# Side-chain swaps in a minibinder against a flavin reductase family protein

The site on this actinomycete (Actinomycetota) flavin reductase family protein posed a mixed chemical problem. Arginines, a serine- and threonine-rich loop and exposed backbone lay beside nonpolar patches, so a binder had to cover greasy surface without stranding polar groups. All the structures and changes in binding described here were computed, not measured.

Target sequence: MTLRAEQGSVMGGYRTFDPHSHDAYRHVLGRVPTSVAIVTSMHADEPVGVSVGSFSSVSMDPPLVGFFIAKSSTTWPFIEPTGGFCVSVLSSAQQGLSRLFATRGADKFAGCTWRASEAGRPIIDGSVAWMECAIESISPAGDHQLVLGRVESMGAVDDADPLTFLGGRYGRIGALADHSPSESWD

Starting binder: MTERERYVAALLAYLKENADDPESPRYKEVADGLNRMMFLYGPPGGGDDAFDDVPVEELRALAER

Modelled complex:
């Protein structure tokens, strides 16, 4: 497949792409690194969960977080009626869980260890941070829904090494500099 | 269970069963292959249907290598 498919052009040193081409959209957005988080709840006394790469902080007052979930998700319809969820931000060692929770019909909770939050929702063991949320709002976002959660409790580990996803590859943050004599402001 | 679903389940089971040797060439091939498929075919921002649109022949080729 060619990345210049059909209508590529150049503007100021940038190749340009048609945003209505799904391949081009994925190509360009593949430049954006994402975290990996598992969104969980308890539905009819059964744990449910789904992987998201769109998790973000949203607001400090009130304390809100958010993510986008595809309308095609087969798991979100079991989370939504519960009124709340927990988010577990995965560590760099947990790419297997990311794939597992991204797979329809997988035996997700037999494949990991977890502990119950105060509200009884799964917190995935080994995660670098977790947030327990009440659903604040759900809004249309094209072929997705924007879910906002109001954070009711949260925790984190001190020496976090979070999982990243970039362009079809899982990774870890390699070197973080507390200082950089080579910083550029030009 | 569809043919696609059976291949995905088999590939995930392979990774789980061989997680004690993640540096082996076969383990890397399966993991990297599934990761690429999630990127090329899955919904933006994740979800629980990452492999639903992967062509069966691509899954078969990875599973049967």
């Amino acid at each position: 497949m060619t990345l210049r498919a059909e209508q590529g052009s150049v503007m100021g040193g940038y190749r340009t792409f048609d945003p209505h081409s799904h391949d081009a959209y994925r190509h360009v957005l593949g430049r954006v690194p994402t975290s990996v988080a598992i969104v969980t709840s308890m539905h009819a006394d059964e744990p449910v969960g789904v992987s998201v790469g769109s998790f973000s902080s949203v607001s400090m007052d009130p304390p809100l977080v958010g993510f986008f979930i595809a309308k095609s998700s087969t798991t979100w319809p079991f989370i939504e009626p519960t009124g709340g969820f927990c988010v577990s931000v995965l560590s760099s060692a947990q790419q297997g869980l990311s794939r597992l929770f991204a797979t329809r019909g997988a035996d997700k909770f037999a494949g990991c260890t977890w502990r119950a939050s105060e509200a009884g929702r799964p917190i995935i063991d080994g995660s670098v941070a977790w947030m327990e949320c009440a659903i604040e709002s759900i809004s249309p976002a094209g072929d997705h829904q924007l879910v906002l959660g109001r954070v009711e409790s949260m925790g984190a580990v001190d020496d976090a090494d979070p999982l990243t996803f970039l362009g079809g590859r899982y990774g870890r943050i390699g070197a973080l500099a507390d200082h950089s004599p080579s910083e550029s402001w030009d | 269970m569809t043919e696609r679903e059976r291949y995905v389940a088999a590939l995930l089971a392979y990774l789980k069963e061989n997680a004690d040797d993640p540096e082996s060439p076969r383990y890397k091939e399966v993991a990297d292959g599934l990761n690429r498929m999630m990127f090329l075919y899955g919904p933006p921002g994740g979800g629980d249907d990452a492999f639903d649109d992967v062509p069966v022949e691509e899954l078969r080729a990875l599973a049967e290598r």

The 65-residue binder met the target through its first two helices and the loop after them. Every swap was made in the binder, and each variant was built on and compared with the working design, the best one up to that point.

## G46L

Loop residue G46 only grazed target S51, V52 and G53. My read on leucine here was probably no real difference in predicted affinity. L46 packed against those residues plus target V36 and F165, but binder F39 lost touch with F165, so gains and losses may have cancelled. The swap was not kept.

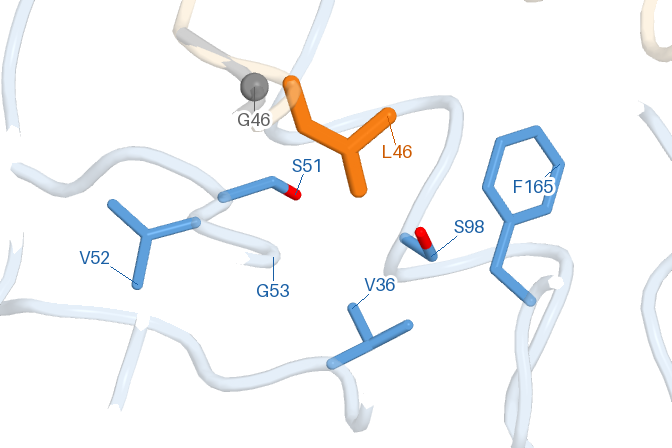
G46L near target V36, S51, V52, G53 and F165, with the old side chain gray, the new one orange and target residues blue. Each close-up shows one of several predicted models, with close polar atoms joined by dashes; the text counts only contacts that most of the models share.

## L12N, L34A, N35H and F39M

L12 in helix 1 rested on target T103. In helix 2, L34 and N35 met target R99, and F39 covered target G30, F165, G167 and G168. Modeled together, the swaps appeared to impair binding severely. No reliable bound structure emerged, so no single swap could be blamed.

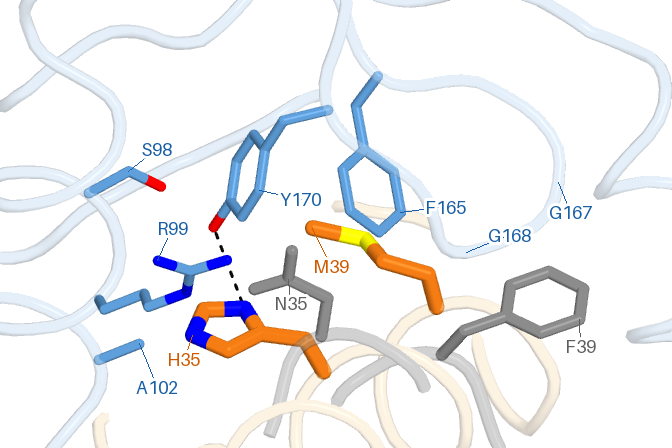
N35H and F39M near target R99, F165, G167, G168 and Y170.

## L12K, A31K, G47A and D48Y

L12 lay on target T103, and A31 in helix 2 brushed target R99. In the loop, G47 paired with the backbone of target S51, while D48 hydrogen-bonded to target S73, T74 and T75. Predicted affinity was far lower, and the binder's placement was uncertain. Lysines near R99 and the missing carboxylate were both plausible causes.

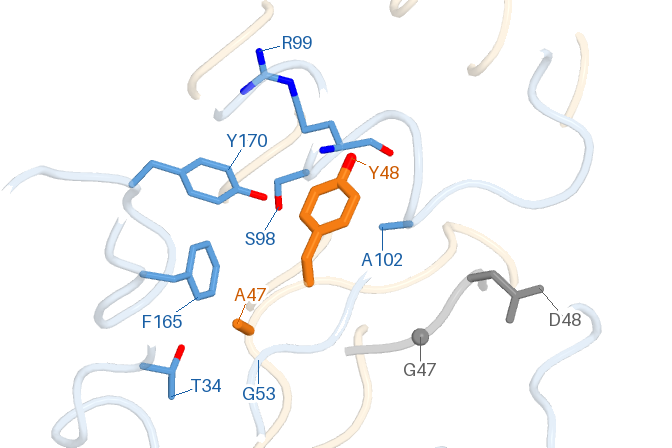
D48Y and G47A, laid onto the earlier design's pose, near target G53, R99, A102 and F165.

## F39M

The F39 ring lay across target G30, F165, G167 and G168. The binder with methionine there underperformed the working design in the prediction. M39 kept the last two glycines but lost G30 and F165, suggesting that a flat ring covered this patch better than a flexible chain.

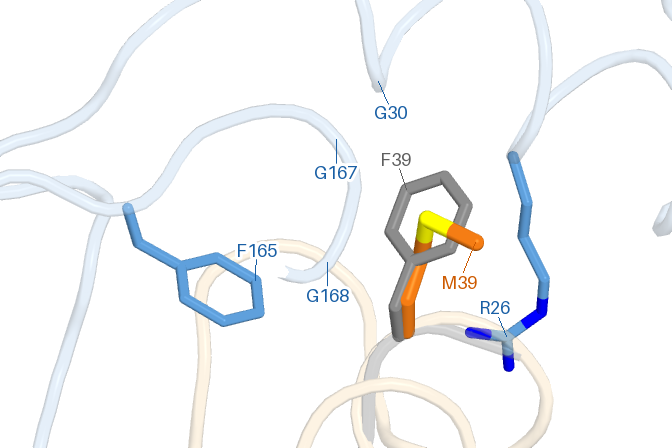
F39M near target R26, G30, F165, G167 and G168.

## N35M

N35 hydrogen-bonded to target R99 and leaned on target Y170. My read was a large loss in predicted affinity. M35 packed against target R99, F165 and Y170, but the hydrogen bond vanished and binder M38 lost R99. The arginine probably needed a polar partner more than extra packing.

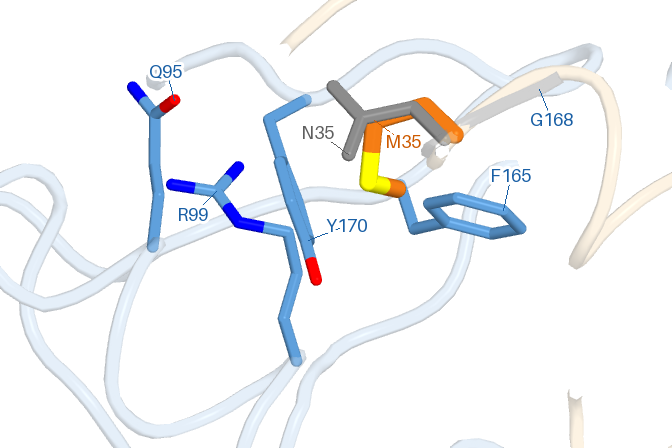
N35M near target R99, F165 and Y170.

## L34R and D48Y

L34 packed against target R99, and D48 held the target's S73–T75 loop. This pair appeared to weaken modeled binding drastically, leaving no trustworthy complex. Either charge repulsion from R99 or a tyrosine too bulky for that loop could have been responsible.

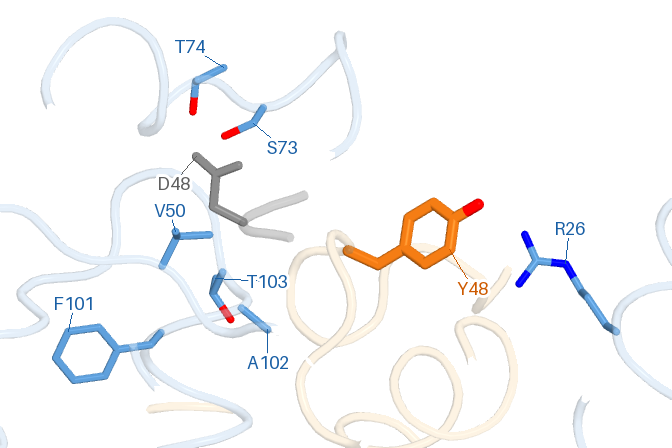
D48Y, laid onto the earlier design's pose, near target V50, S73 and T74.

## E5Y and Y27L

E5 in helix 1 just reached target R104, and Y27 in helix 2 just reached target R99. The variant's computed affinity was lower. Y5 hydrogen-bonded to the backbone of target G105, while L27 made no lasting contact. Losing an acid near R104 may have mattered, but the contacts did not settle it.

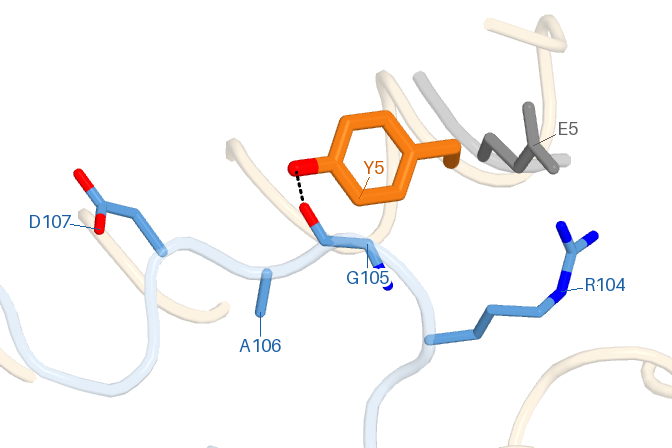
E5Y near target R104 and G105.

## A31D, F39N, D48E and F51L

A31 skimmed target R99, F39 covered the patch around target F165, D48 held target S73–T75, and loop residue F51 rested on target T103. This binder was predicted to fall short of the working design. Its pose shifted, and although D31 formed a salt bridge with R99, N39 kept only target G168. E48 moved to target S51, I69, A70 and H144, and L51 met the backbone of target A102. The new bridge apparently could not offset the displaced contacts.

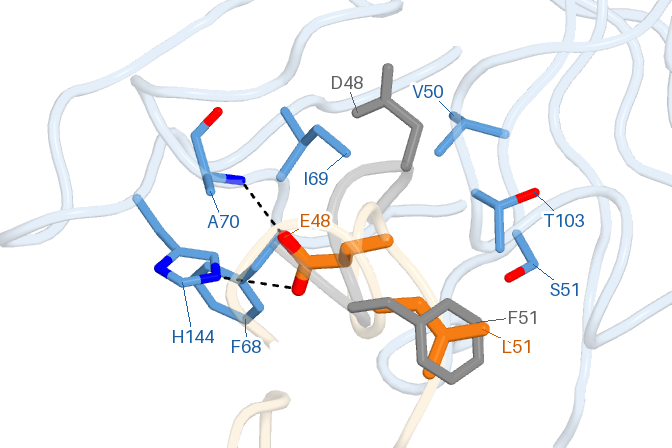
D48E and F51L near target S51, I69, A70, T103 and H144.

## D49N

Loop residue D49 hydrogen-bonded to target S72 and paired with the backbone of target A102. I read this one as a gain in predicted affinity. N49 kept those bonds and added one to the S72 backbone, plausibly because an amide can donate a hydrogen bond where a carboxylate cannot. D49N entered the working design.

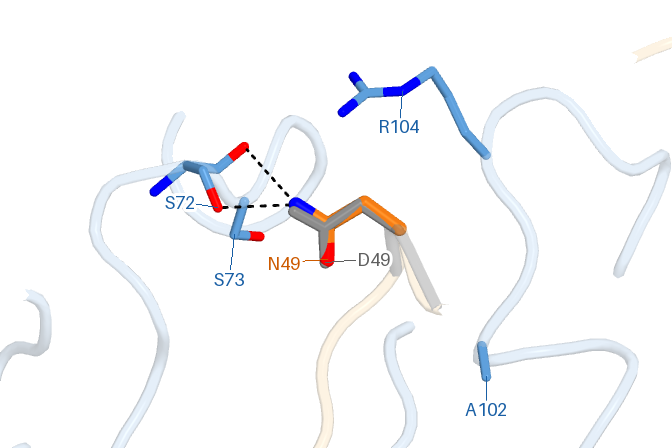
D49N near target S72, S73, A102 and R104.

## L15S, F39I, P44K and F51L

L15 in helix 1 touched target R99, F39 the F165 patch, loop residue P44 target Y25 and H144, and F51 target T103. In the model, these swaps badly impaired binding and gave no dependable pose. Disturbing so much nonpolar packing at once was a likely cause.

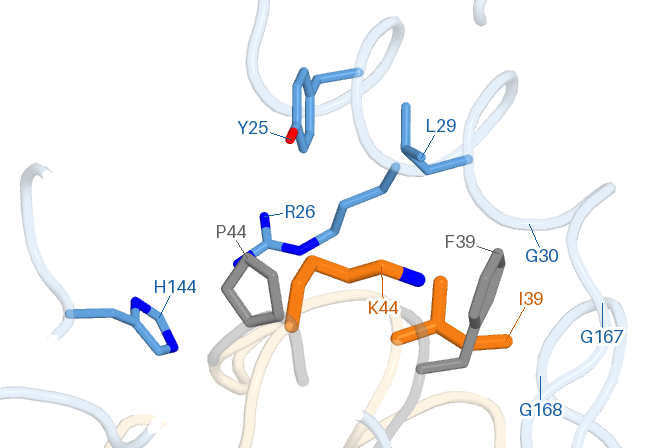
F39I and P44K near target Y25, R26, G30, H144 and G168.

## E5K and N49M

E5 sat at the edge of target R104, and N49 hydrogen-bonded to target S72. Predicted affinity came out lower than the working design's. K5 put a positive charge beside R104, while M49 packed on target S72, T74 and R104 but lost the S72 hydrogen bonds. Either change could have explained the drop.

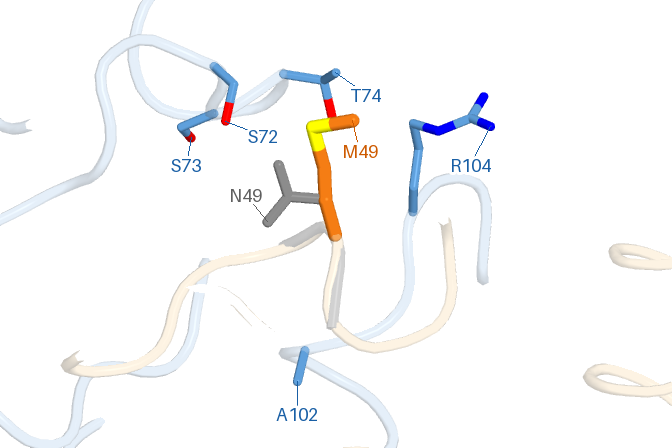
N49M near target S72, T74, A102 and R104.

## E5Q, N35D, G47D and D52E

E5 grazed target R104, N35 bonded to target R99, G47 paired with target S51, and loop residue D52 salt-bridged R104. This binder roughly matched the working design in predicted affinity. Q5 stayed peripheral, D35 bridged to R99, and E52 kept the R104 bridge. D47 bonded to target S73 while binder D48 let go of it, perhaps just an exchange of partners. None of the swaps was kept.

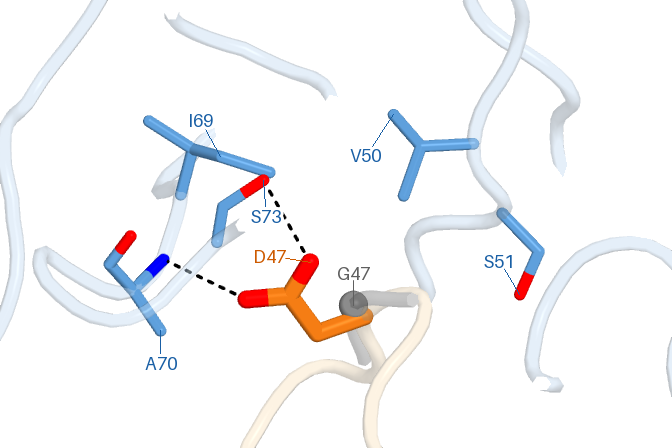
G47D near target V50, S51, A70 and S73.

## L12M, L15F, F39L and P43L

L12 and L15 contacted target T103 and R99, F39 the F165 patch, and loop residue P43 target A70. My read was a steep fall in predicted affinity, with no credible bound arrangement. All the replacements were nonpolar, hinting that shape mattered as well as greasiness.

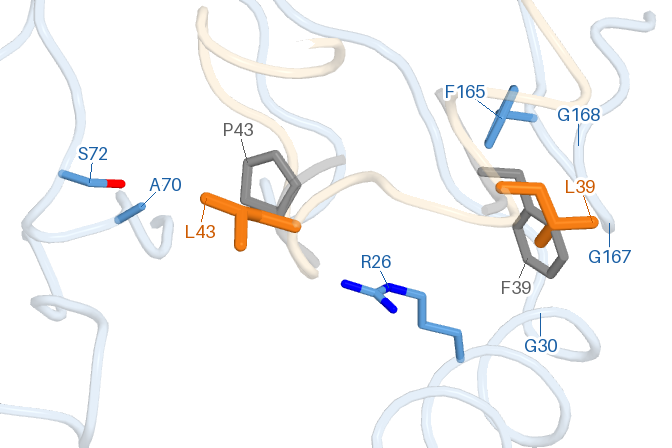
F39L and P43L near target G30, A70, F165, G167 and G168.

## N35D and R36Q

N35 hydrogen-bonded to target R99, and its helix neighbor R36 hardly reached target G168. Together these swaps appeared to enhance modeled binding. D35 formed a salt bridge with R99 while staying on target Y170, and Q36 bonded to the backbone of target G167 and G168. Better charge matching and the new amide bonds may both have helped. Both swaps were carried forward.

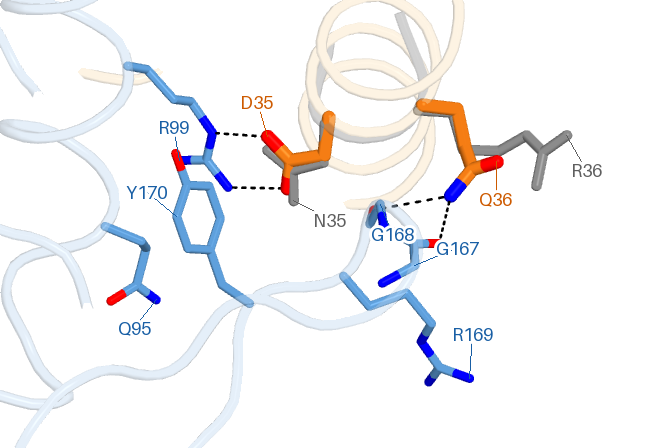
N35D and R36Q near target R99, G167, G168 and Y170.

## P25E, P44F, G45P and G46L

P25 in helix 2 had no persistent target contact. P44 touched target Y25 and H144, G45 paired with the backbone of target G53, and G46 grazed target S51–G53. This variant's predicted affinity was higher.

F44 packed on target Y25, R26 and L29, and P45 on target T34 and G53. L46 reached target V36 and F165 and took over the G53 backbone bond, while E25 stayed out of contact. Binder N49 gained a bond to target T74, though binder G47 lost its S51 pairing. The loop probably filled the nonpolar surface better, but since G46L alone had made little difference, the credit belonged to the set. All four swaps were kept.

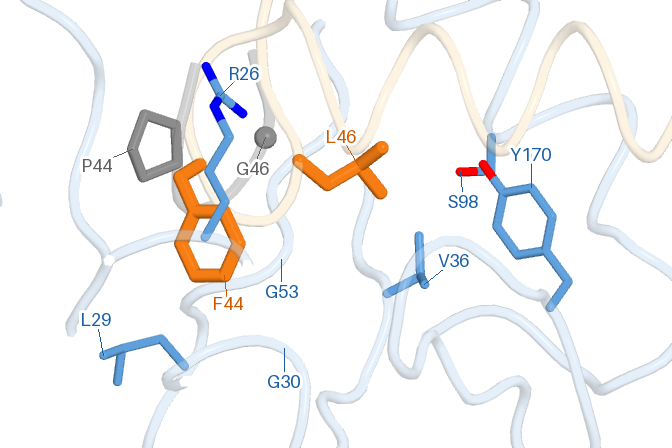
P44F and G46L near target R26, L29, V36 and G53.

## Y41Q

Y41, at the end of helix 2, packed against target M1. The glutamine variant was predicted to trail the working design by a wide margin. Q41 only brushed target R26, binder G42 lost its bond to R26, and binder F44 came off target Y25 and R26. The tyrosine may have been bracing the loop.

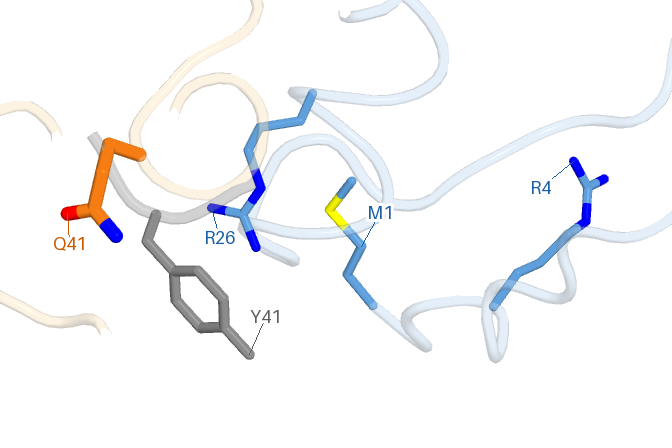
Y41Q near target M1, R4 and R26.

## D48E and E58R

D48 hydrogen-bonded into target S73–T75, and E58 in helix 3 lightly touched target M1. I read this pair as a loss in predicted affinity. E48 still bonded to that loop and R58 found no steady partner, but binder M38 and F51 lost target R99 and T103. The longer acid may have nudged the binder outward, though its effect was not isolated.

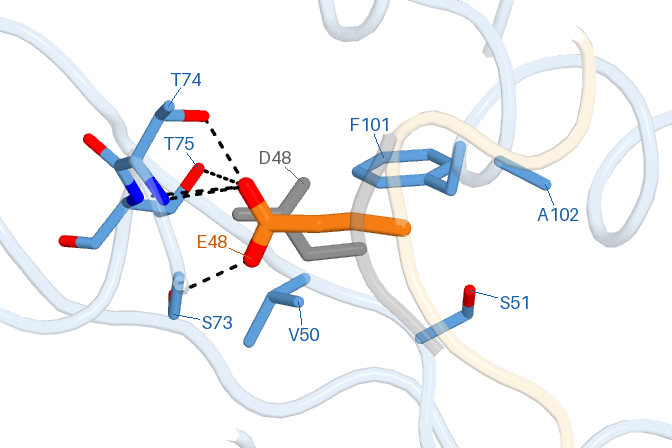
D48E near target V50, S73, T74 and T75.

## The final design

The best design carried P25E, N35D, R36Q, P44F, G45P, G46L and D49N. It was predicted to bind far better than the start, with a confidently modeled interface.

Final binder: MTERERYVAALLAYLKENADDPESERYKEVADGLDQMMFLYGPFPLGDNAFDDVPVEELRALAER

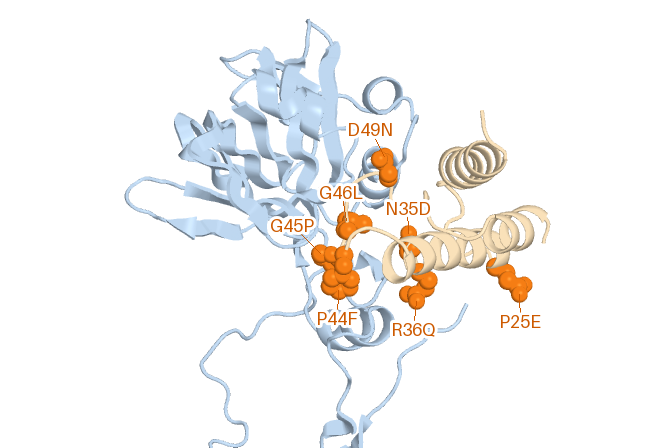
The final complex, with the target pale blue, the binder pale orange and side chains differing from the start as orange spheres.

## What this target wants

Around target R99, the predictions favored a hydrogen-bond acceptor at binder position 35, flanked by nonpolar L12, L15 and M38. Aspartate did best there when paired with Q36, whose amide met the backbone of target G167 and G168. They also favored rings at binder 39 and 41, and the nonpolar F44–P45–L46 run against target Y25, L29, T34, V36 and F165.

Along the polar edge, the preference was for binder D48 in the target's S73–T75 loop and a neutral amide at 49, with F51 on target T103 and an acid at 52 facing target R104.

The predictions argued against methionine at binder 35 or 39 and glutamine at 41. Less firmly, because those swaps never came alone, they disfavored larger residues at 48 and positive charges near target R99 or R104.